A tryptophan sits on a strand of the target, a PqqD family protein from Actinomycetes, in a site that runs from the strands across to a helix bearing both acidic and basic side chains. The binder is a 126-residue nanobody, numbered sequentially along its chain. All structures and binding outcomes here come from computation, and none has been measured.

Target sequence: MRTTPAPGVTSRILENGHLELFVGDTGRRLQWGRVSAAVWIALRQHRGQCTAAADMLADLWDIDRINMRTEVEIRVDEWCDAGLMCRERD

Starting nanobody: QVQLQESGGGLVQAGGSLTLSCAVSGLPLSRFNMGWFRQAPGKEREFVAAIGWLGDSFYYTDSVKGRFTISRDNAKNTVFLQMNSLKPEDTAVYYCAATEVRNIQGLDRPSVYSYWGQGTQVTVSS

Predicted starting complex, target first:
């Protein structure tokens, strides 16, 4: 599974480590905590490949890979449901 | 039957702090995106803050950023609003609200929320 940020969505990491997404179409700014910020960054680093991003984070944090894949999928679901991210099949 | 009950309101001096609580009954809090709204006399109800059902997504109106923090405790079925550096313009009745709508972009709109509390008065004196 591969993901991309939705068109018009830009991101930054705030000083407290939170992810901020800005939606150009609506002008809304939404925040996520540090774990979600790391997930977003890992997806950018791995060309949106959910499994690769999750496995990298699992190894980095010494967490079971299946559990980390679940944590990534939950966050991707939230972002997609809100129109902030798009899914593609590989 | 889902019910929301705010508490923690009161009178506080400008620059002070106050914590609001919203107890949810009838369903687990984990099912809801939660929001706080406020209404001053003669004004429309306005959005203050929202927190996602997973507990790590946050949305604040500009005038409270850096001063207010929304949080949730699913074990206590309670949402909180920590209000710091309070100003007289924060004086209002504060309402908590709940929705099962998953699209977190819309949480700043009252029409998205299905359940509302009765409100708690916050008064900030100069």
């Amino acid at each position: 599974m591969r993901t991309t940020p939705a068109p018009g969505v830009t991101s930054r990491i705030l000083e407290n480590g939170h992810l901020e997404l800005f939606v150009g179409d609506t002008g809304r700014r939404l925040q996520w905590g540090r774990v979600s910020a790391a997930v977003w960054i890992a997806l950018r680093q791995h060309r949106g490949q959910c499994t690769a991003a999750a496995d990298m984070l699992a190894d980095l944090w010494d967490i079971d890979r299946i559990n980390m894949r679940t944590e990534v999928e939950i966050r991707v679901d939230e972002w997609c449901d809100a129109g902030l991210m798009c899914r593609e099949r590989d | 039957q889902v019910q929301l009950q705010e508490s923690g309101g009161g009178l506080v001096q400008a620059g002070g702090s106050l914590t609001l609580s919203c107890a949810v009954s009838g369903l687990p809090l984990s099912r809801f995106n939660m929001g706080w709204f406020r209404q001053a006399p003669g004004k429309e109800r306005e959005f203050v803050a929202a927190i996602g059902w997973l507990g790590d997504s946050f949305y604040y109106t500009d005038s409270v950023k850096g001063r207010f923090t929304i949080s949730r405790d699913n074990a206590k079925n309670t949402v909180f609003l920590q209000m710091n550096s309070l100003k007289p313009e924060d004086t209002a009745v504060y309402y908590c609200a709940a929705t099962e709508v998953r699209n977190i972009q819309g949480l700043d709109r009252p029409s998205v929320y299905s359940y509302w509390g009765q409100g708690t008065q916050v008064t900030v004196s100069s």

The starting nanobody, our first working design, meets the target through its CDR2 and CDR3 loops. The first edit changes aspartate 56 to leucine in CDR2. The aspartate forms a salt bridge with target Arg75, a hydrogen bond to Ser36 and a backbone hydrogen bond with Gly33, and lies near the like-charged Glu78. Predicted affinity decreases sharply, and no reliable bound structure emerges. Leucine cannot make the polar side-chain contacts and apparently offers nothing in exchange.

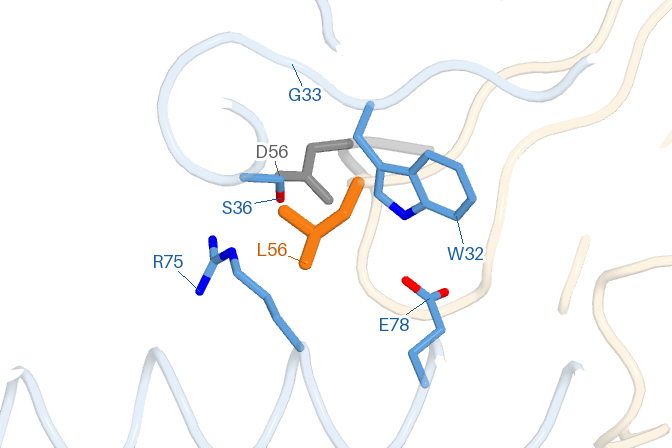
Aspartate 56 to leucine, overlaid on the earlier pose near target Gly33, Ser36 and Arg75, with the old side chain gray, the new one orange and target residues blue. Each close-up shows one of several predicted models, with close polar atoms joined by dashes; only those that persist from model to model count as bonds in the text.

The next design changes tyrosine 59 to arginine, also in CDR2. The tyrosine hydrogen-bonds to target Arg28 and rests against Arg28, Arg29 and Leu30. The edit is predicted to be very damaging, leaving the nanobody without a dependable placement. A positive charge beside two target arginines is a likely cause, along with the loss of the ring.

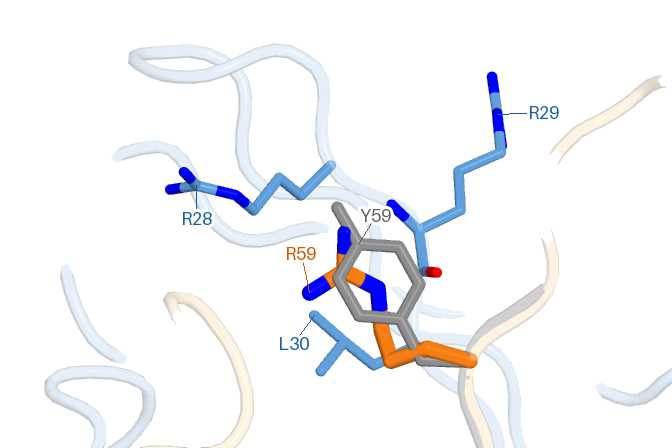
Tyrosine 59 to arginine, overlaid on the earlier pose beside target Arg28, Arg29 and Leu30.

Serine 57 of CDR2 lies against target Trp32 and hydrogen-bonds to Glu78. Changing serine 57 to glycine is expected to hurt. Glycine only grazes target Gln31 and Trp32, while binder Asp56 loses its salt bridge and binder Gln105 its hydrogen bond to target Thr26. Removing the side chain may loosen the loop.

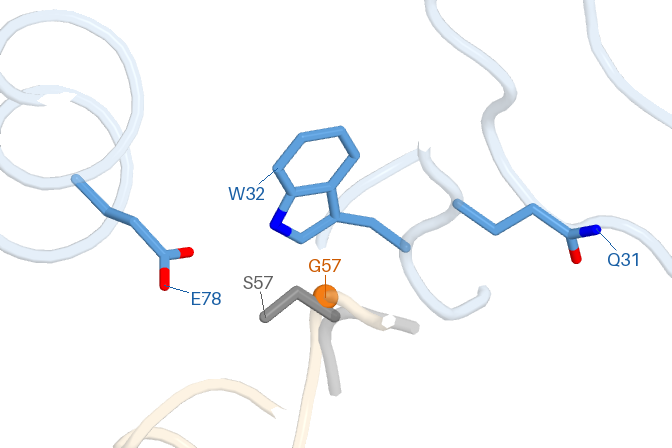
Serine 57 to glycine, with target Gln31, Trp32 and Glu78.

Leucine 54 of CDR2 touches Ile74 on the target helix. With leucine 54 to arginine, predicted affinity increases greatly, and this becomes the working design. Arginine keeps the Ile74 contact and adds a salt bridge to target Glu71, although it approaches target Arg75 and the bond from binder Gln105 to Thr26 disappears. Its long stem probably stands in for leucine while its charged tip reaches the nearby acids.

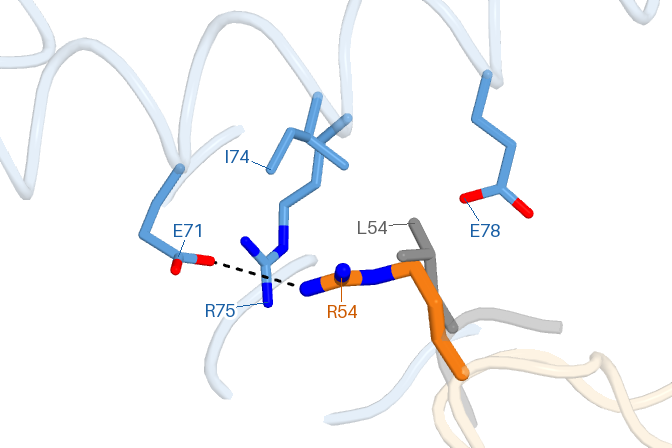
Leucine 54 to arginine, with target Glu71, Ile74, Arg75 and Glu78.

In CDR3, the next edit is asparagine 103 to serine, at a residue that leans on target Ala82. Predicted affinity decreases. Serine makes only glancing contact with target Asp81 and Ala82, and a salt bridge between binder framework Lys65 and target Glu20 is lost. The shorter side chain seems unable to reach the helix properly.

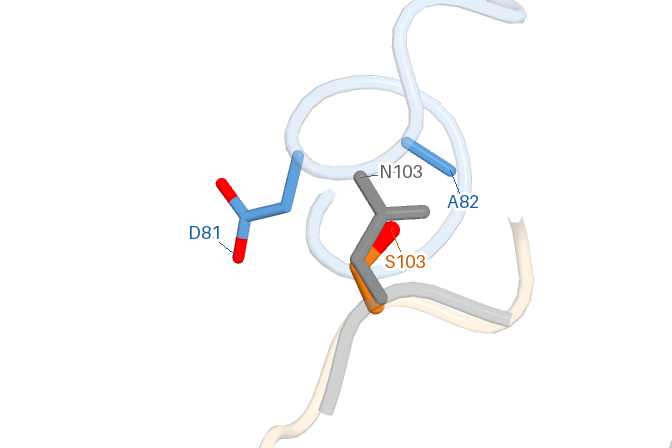
Asparagine 103 to serine, with target Asp81 and Ala82.

Back in CDR2, we change serine 57 to valine. In the working design, this serine's one steady contact is target Trp32. The edit is expected to hurt badly. Valine touches both Trp32 and Leu30, but CDR3 rearranges: binder Ile104 replaces Asn103 against target Ala82, and binder Gln105 leaves Leu30. Taken with glycine, this suggests that the position needs a side chain, but a small, unbranched one.

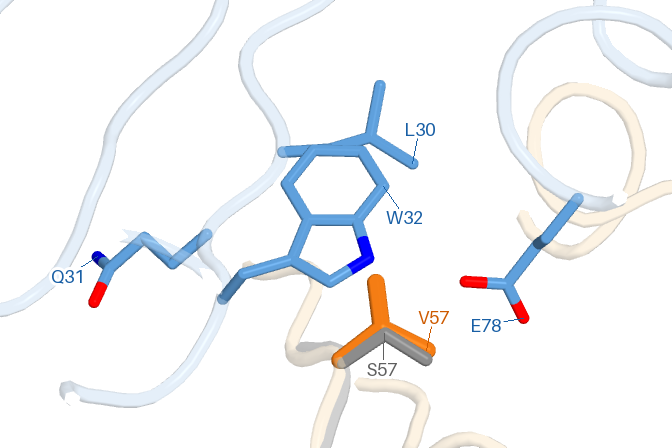
Serine 57 to valine, with target Leu30, Gln31, Trp32 and Glu78.

Another design changes aspartate 56 to methionine, replacing the residue that bonds to target Gly33, Ser36 and Arg75. This is predicted to be tolerated, with about the same affinity, and the working design stays. Methionine gives up those bonds and lies along target Ile74, Arg75 and Glu78. Binder Ile104 gains contact with Glu78, while binder Phe58 and Lys65 lose target His18 and Glu20, respectively. The flexible chain may recover through packing what the branched leucine could not.

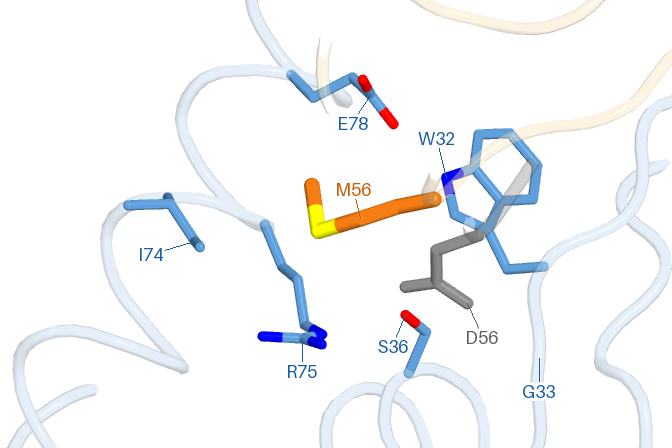
Aspartate 56 to methionine, with target Gly33, Ser36, Ile74, Arg75 and Glu78.

Glutamine 105 of CDR3 contacts target Val23 and Leu30, hydrogen-bonds to the backbone of Ala82, and bonds through its own backbone to Arg28. Glutamine 105 to serine is predicted to be damaging. Serine keeps the Arg28 bond and touches Ala82 but loses the rest, and binder Asn103 shifts from Ala82 to the backbone of target Asp81. Glutamine's length probably lets it link the strands to the helix.

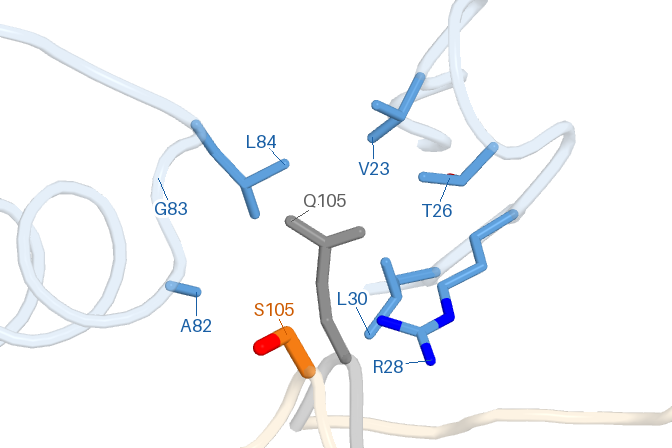
Glutamine 105 to serine, with target Val23, Arg28, Leu30 and Ala82.

Next comes aspartate 56 to serine, again at the partner of target Gly33, Ser36 and Arg75. Predicted affinity decreases steeply. Of the aspartate's bonds, only the one between backbones at Gly33 survives, and neighboring contacts reshuffle. Serine apparently supplies neither the charge of aspartate nor the packing of methionine.

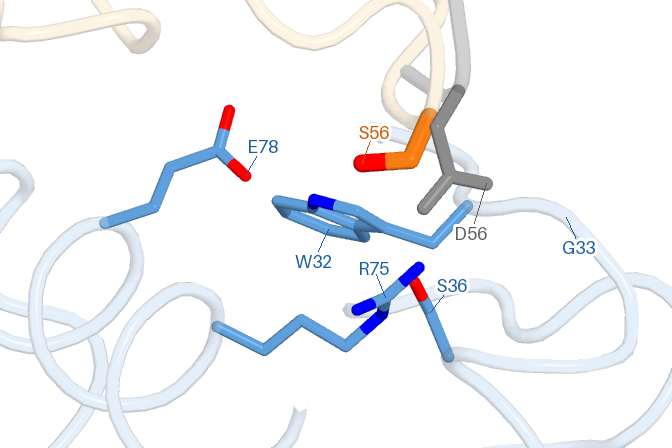
Aspartate 56 to serine, with target Gly33, Ser36 and Arg75.

In CDR1, we change the binder's proline 28 to isoleucine. The proline has no lasting contact with the target. The edit is predicted to be advantageous and joins Arg54 in the working design. Isoleucine makes no lasting contact either, though binder Gln105 now rests against target Arg28. An indirect effect on loop shape is possible, but the contacts do not establish a cause.

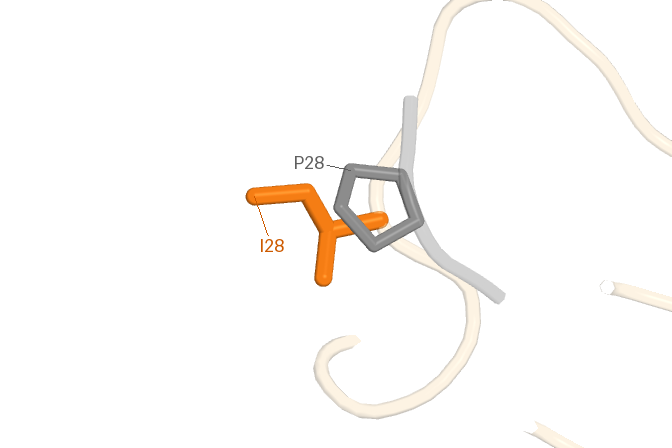
Proline 28 to isoleucine in the binder, with no target residue near enough to draw.

Phenylalanine 58 of CDR2 lies against target His18 and Gln31, and its backbone hydrogen-bonds with that of Gln31. On changing phenylalanine 58 to leucine, predicted affinity decreases markedly, and the complex cannot be modelled with confidence. Hydrophobicity alone seems insufficient where a flat ring covered the strands.

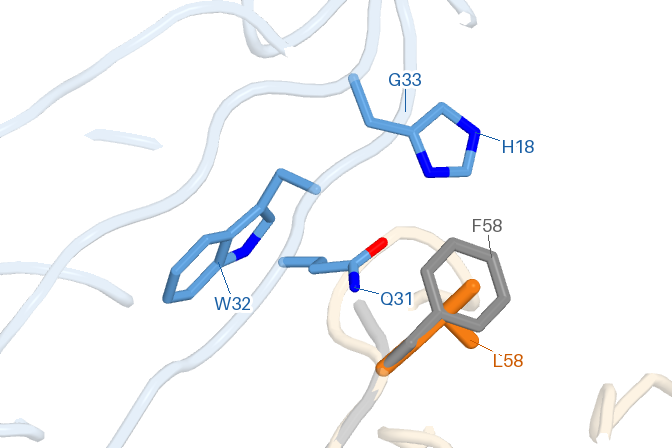
Phenylalanine 58 to leucine, overlaid on the earlier pose near target His18 and Gln31.

At the same contact with target His18 and Gln31, the next edit is phenylalanine 58 to tryptophan. It is expected to hurt, though less than leucine. Tryptophan keeps the original contacts and spreads onto target Trp32 and Gly33, while binder Gln105 trades target Arg28 for Leu84. An aromatic ring seems to preserve the pose, but the larger one may fit less well.

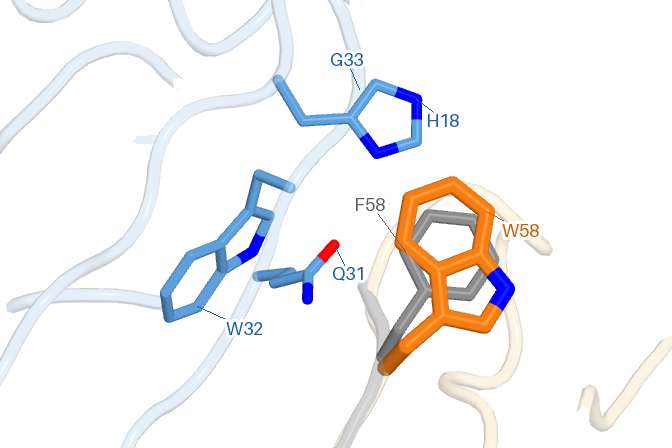
Phenylalanine 58 to tryptophan, with target His18, Gln31, Trp32 and Gly33.

Next door, tyrosine 59 to leucine replaces a residue that now touches target Leu30 and both touches and hydrogen-bonds to Arg28. Predicted affinity decreases. Leucine retains only Leu30, and binder Gln105 also stops packing against Arg28. Leucine avoids the repulsion that arginine probably brought, but it lacks the ring and hydroxyl that appear to suit target Arg28.

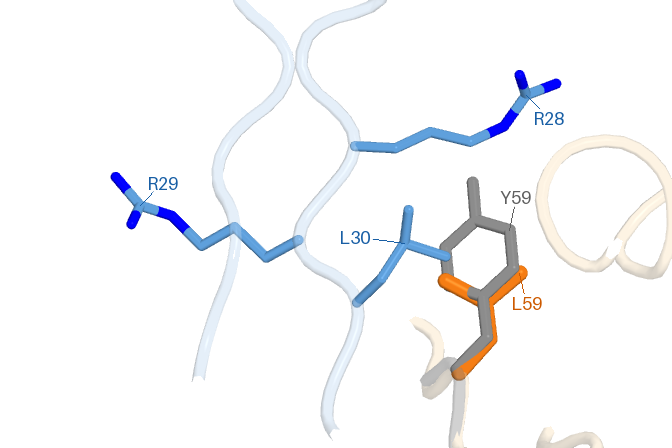
Tyrosine 59 to leucine, with target Arg28, Arg29 and Leu30.

We then change phenylalanine 58 to isoleucine, over target His18 and Gln31. The edit is predicted to be severely damaging, and no trustworthy pose results. As with leucine, a branched aliphatic group seems a poor substitute for the ring.

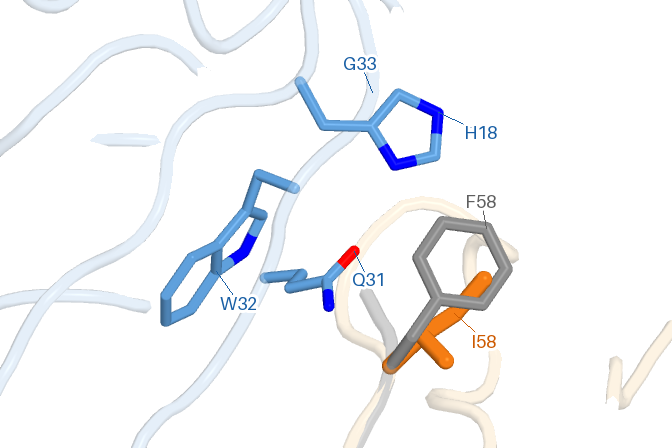
Phenylalanine 58 to isoleucine, overlaid on the earlier pose near target His18 and Gln31.

Proline 110 of CDR3 has no consistent target contact. The edit proline 110 to arginine is expected to hurt. Arginine finds no steady partner, and binder Gln105 loses its packing against target Arg28. The proline may help shape CDR3, although the contacts leave the reason open.

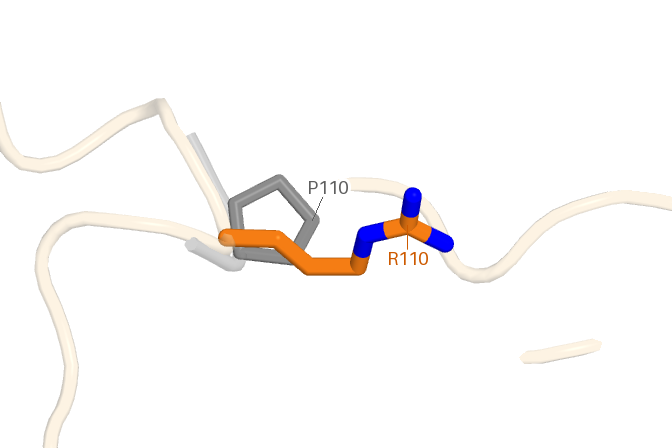
Proline 110 to arginine, with no target residue within drawing range.

Another design changes phenylalanine 58 to arginine, again at the contact with target His18 and Gln31. Predicted affinity decreases drastically, with no convincing bound arrangement. Only the aromatic residues tested here keep a well-defined pose, which suggests that ring shape matters.

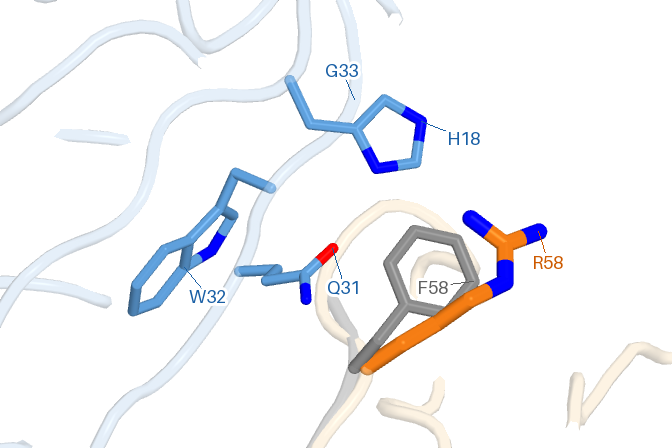
Phenylalanine 58 to arginine, overlaid on the earlier pose near target His18 and Gln31.

In the working design, binder Arg54 touches target Ile74, lies near Arg75 and now makes its salt bridge with Glu78. Changing arginine 54 to glutamate is predicted to be highly damaging, and the nanobody's position becomes uncertain. Reversing the charge probably turns attraction to target Glu71 or Glu78 into repulsion, which nearby Arg75 does not offset.

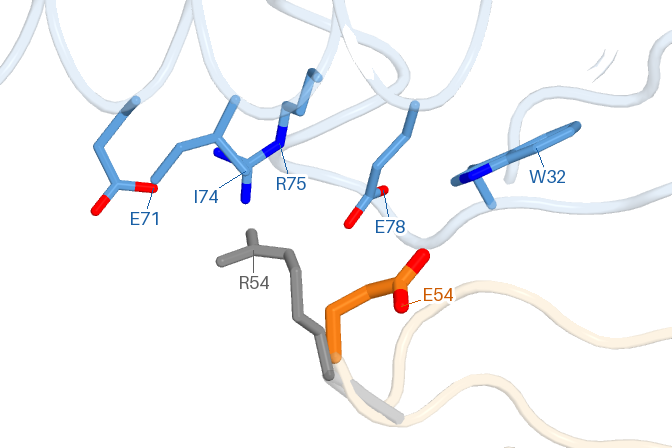
Arginine 54 to glutamate, overlaid on the earlier pose near target Glu71, Ile74, Arg75 and Glu78.

The best design overall carries two edits, leucine 54 to arginine and proline 28 to isoleucine. Its predicted affinity is far higher than that of the starting nanobody, and its interface is modelled with confidence.

Final nanobody: QVQLQESGGGLVQAGGSLTLSCAVSGLILSRFNMGWFRQAPGKEREFVAAIGWRGDSFYYTDSVKGRFTISRDNAKNTVFLQMNSLKPEDTAVYYCAATEVRNIQGLDRPSVYSYWGQGTQVTVSS

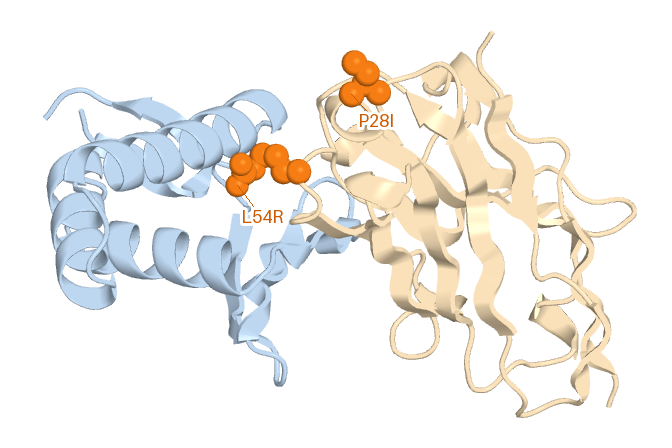
The whole final complex, with the target pale blue, the binder pale orange and the side chains that differ from the start as orange spheres.

For this target, the predictions favor an interface carried largely by CDR2. Binder position 54 wants a long, positive side chain that covers target Ile74 and reaches a helix glutamate. Position 56 suits aspartate, bonded to target Ser36 and Arg75, with methionine a tolerated alternative. Position 57 favors a small serine against target Trp32, position 58 phenylalanine over His18 and Gln31, and position 59 tyrosine against Arg28 and Leu30.

In CDR3, the predictions favor keeping Asn103 and Gln105 for their reach, and Pro110 despite its lack of contacts. In CDR1, they prefer isoleucine to proline at binder position 28. Binder Lys65, Ile104 and Asp108 also contact the target but remain untested. The changes to avoid, by these predictions, are a negative charge at 54, leucine or serine at 56, glycine or valine at 57, a lost or enlarged ring at 58, arginine or leucine at 59, and shortened side chains at 103 and 105.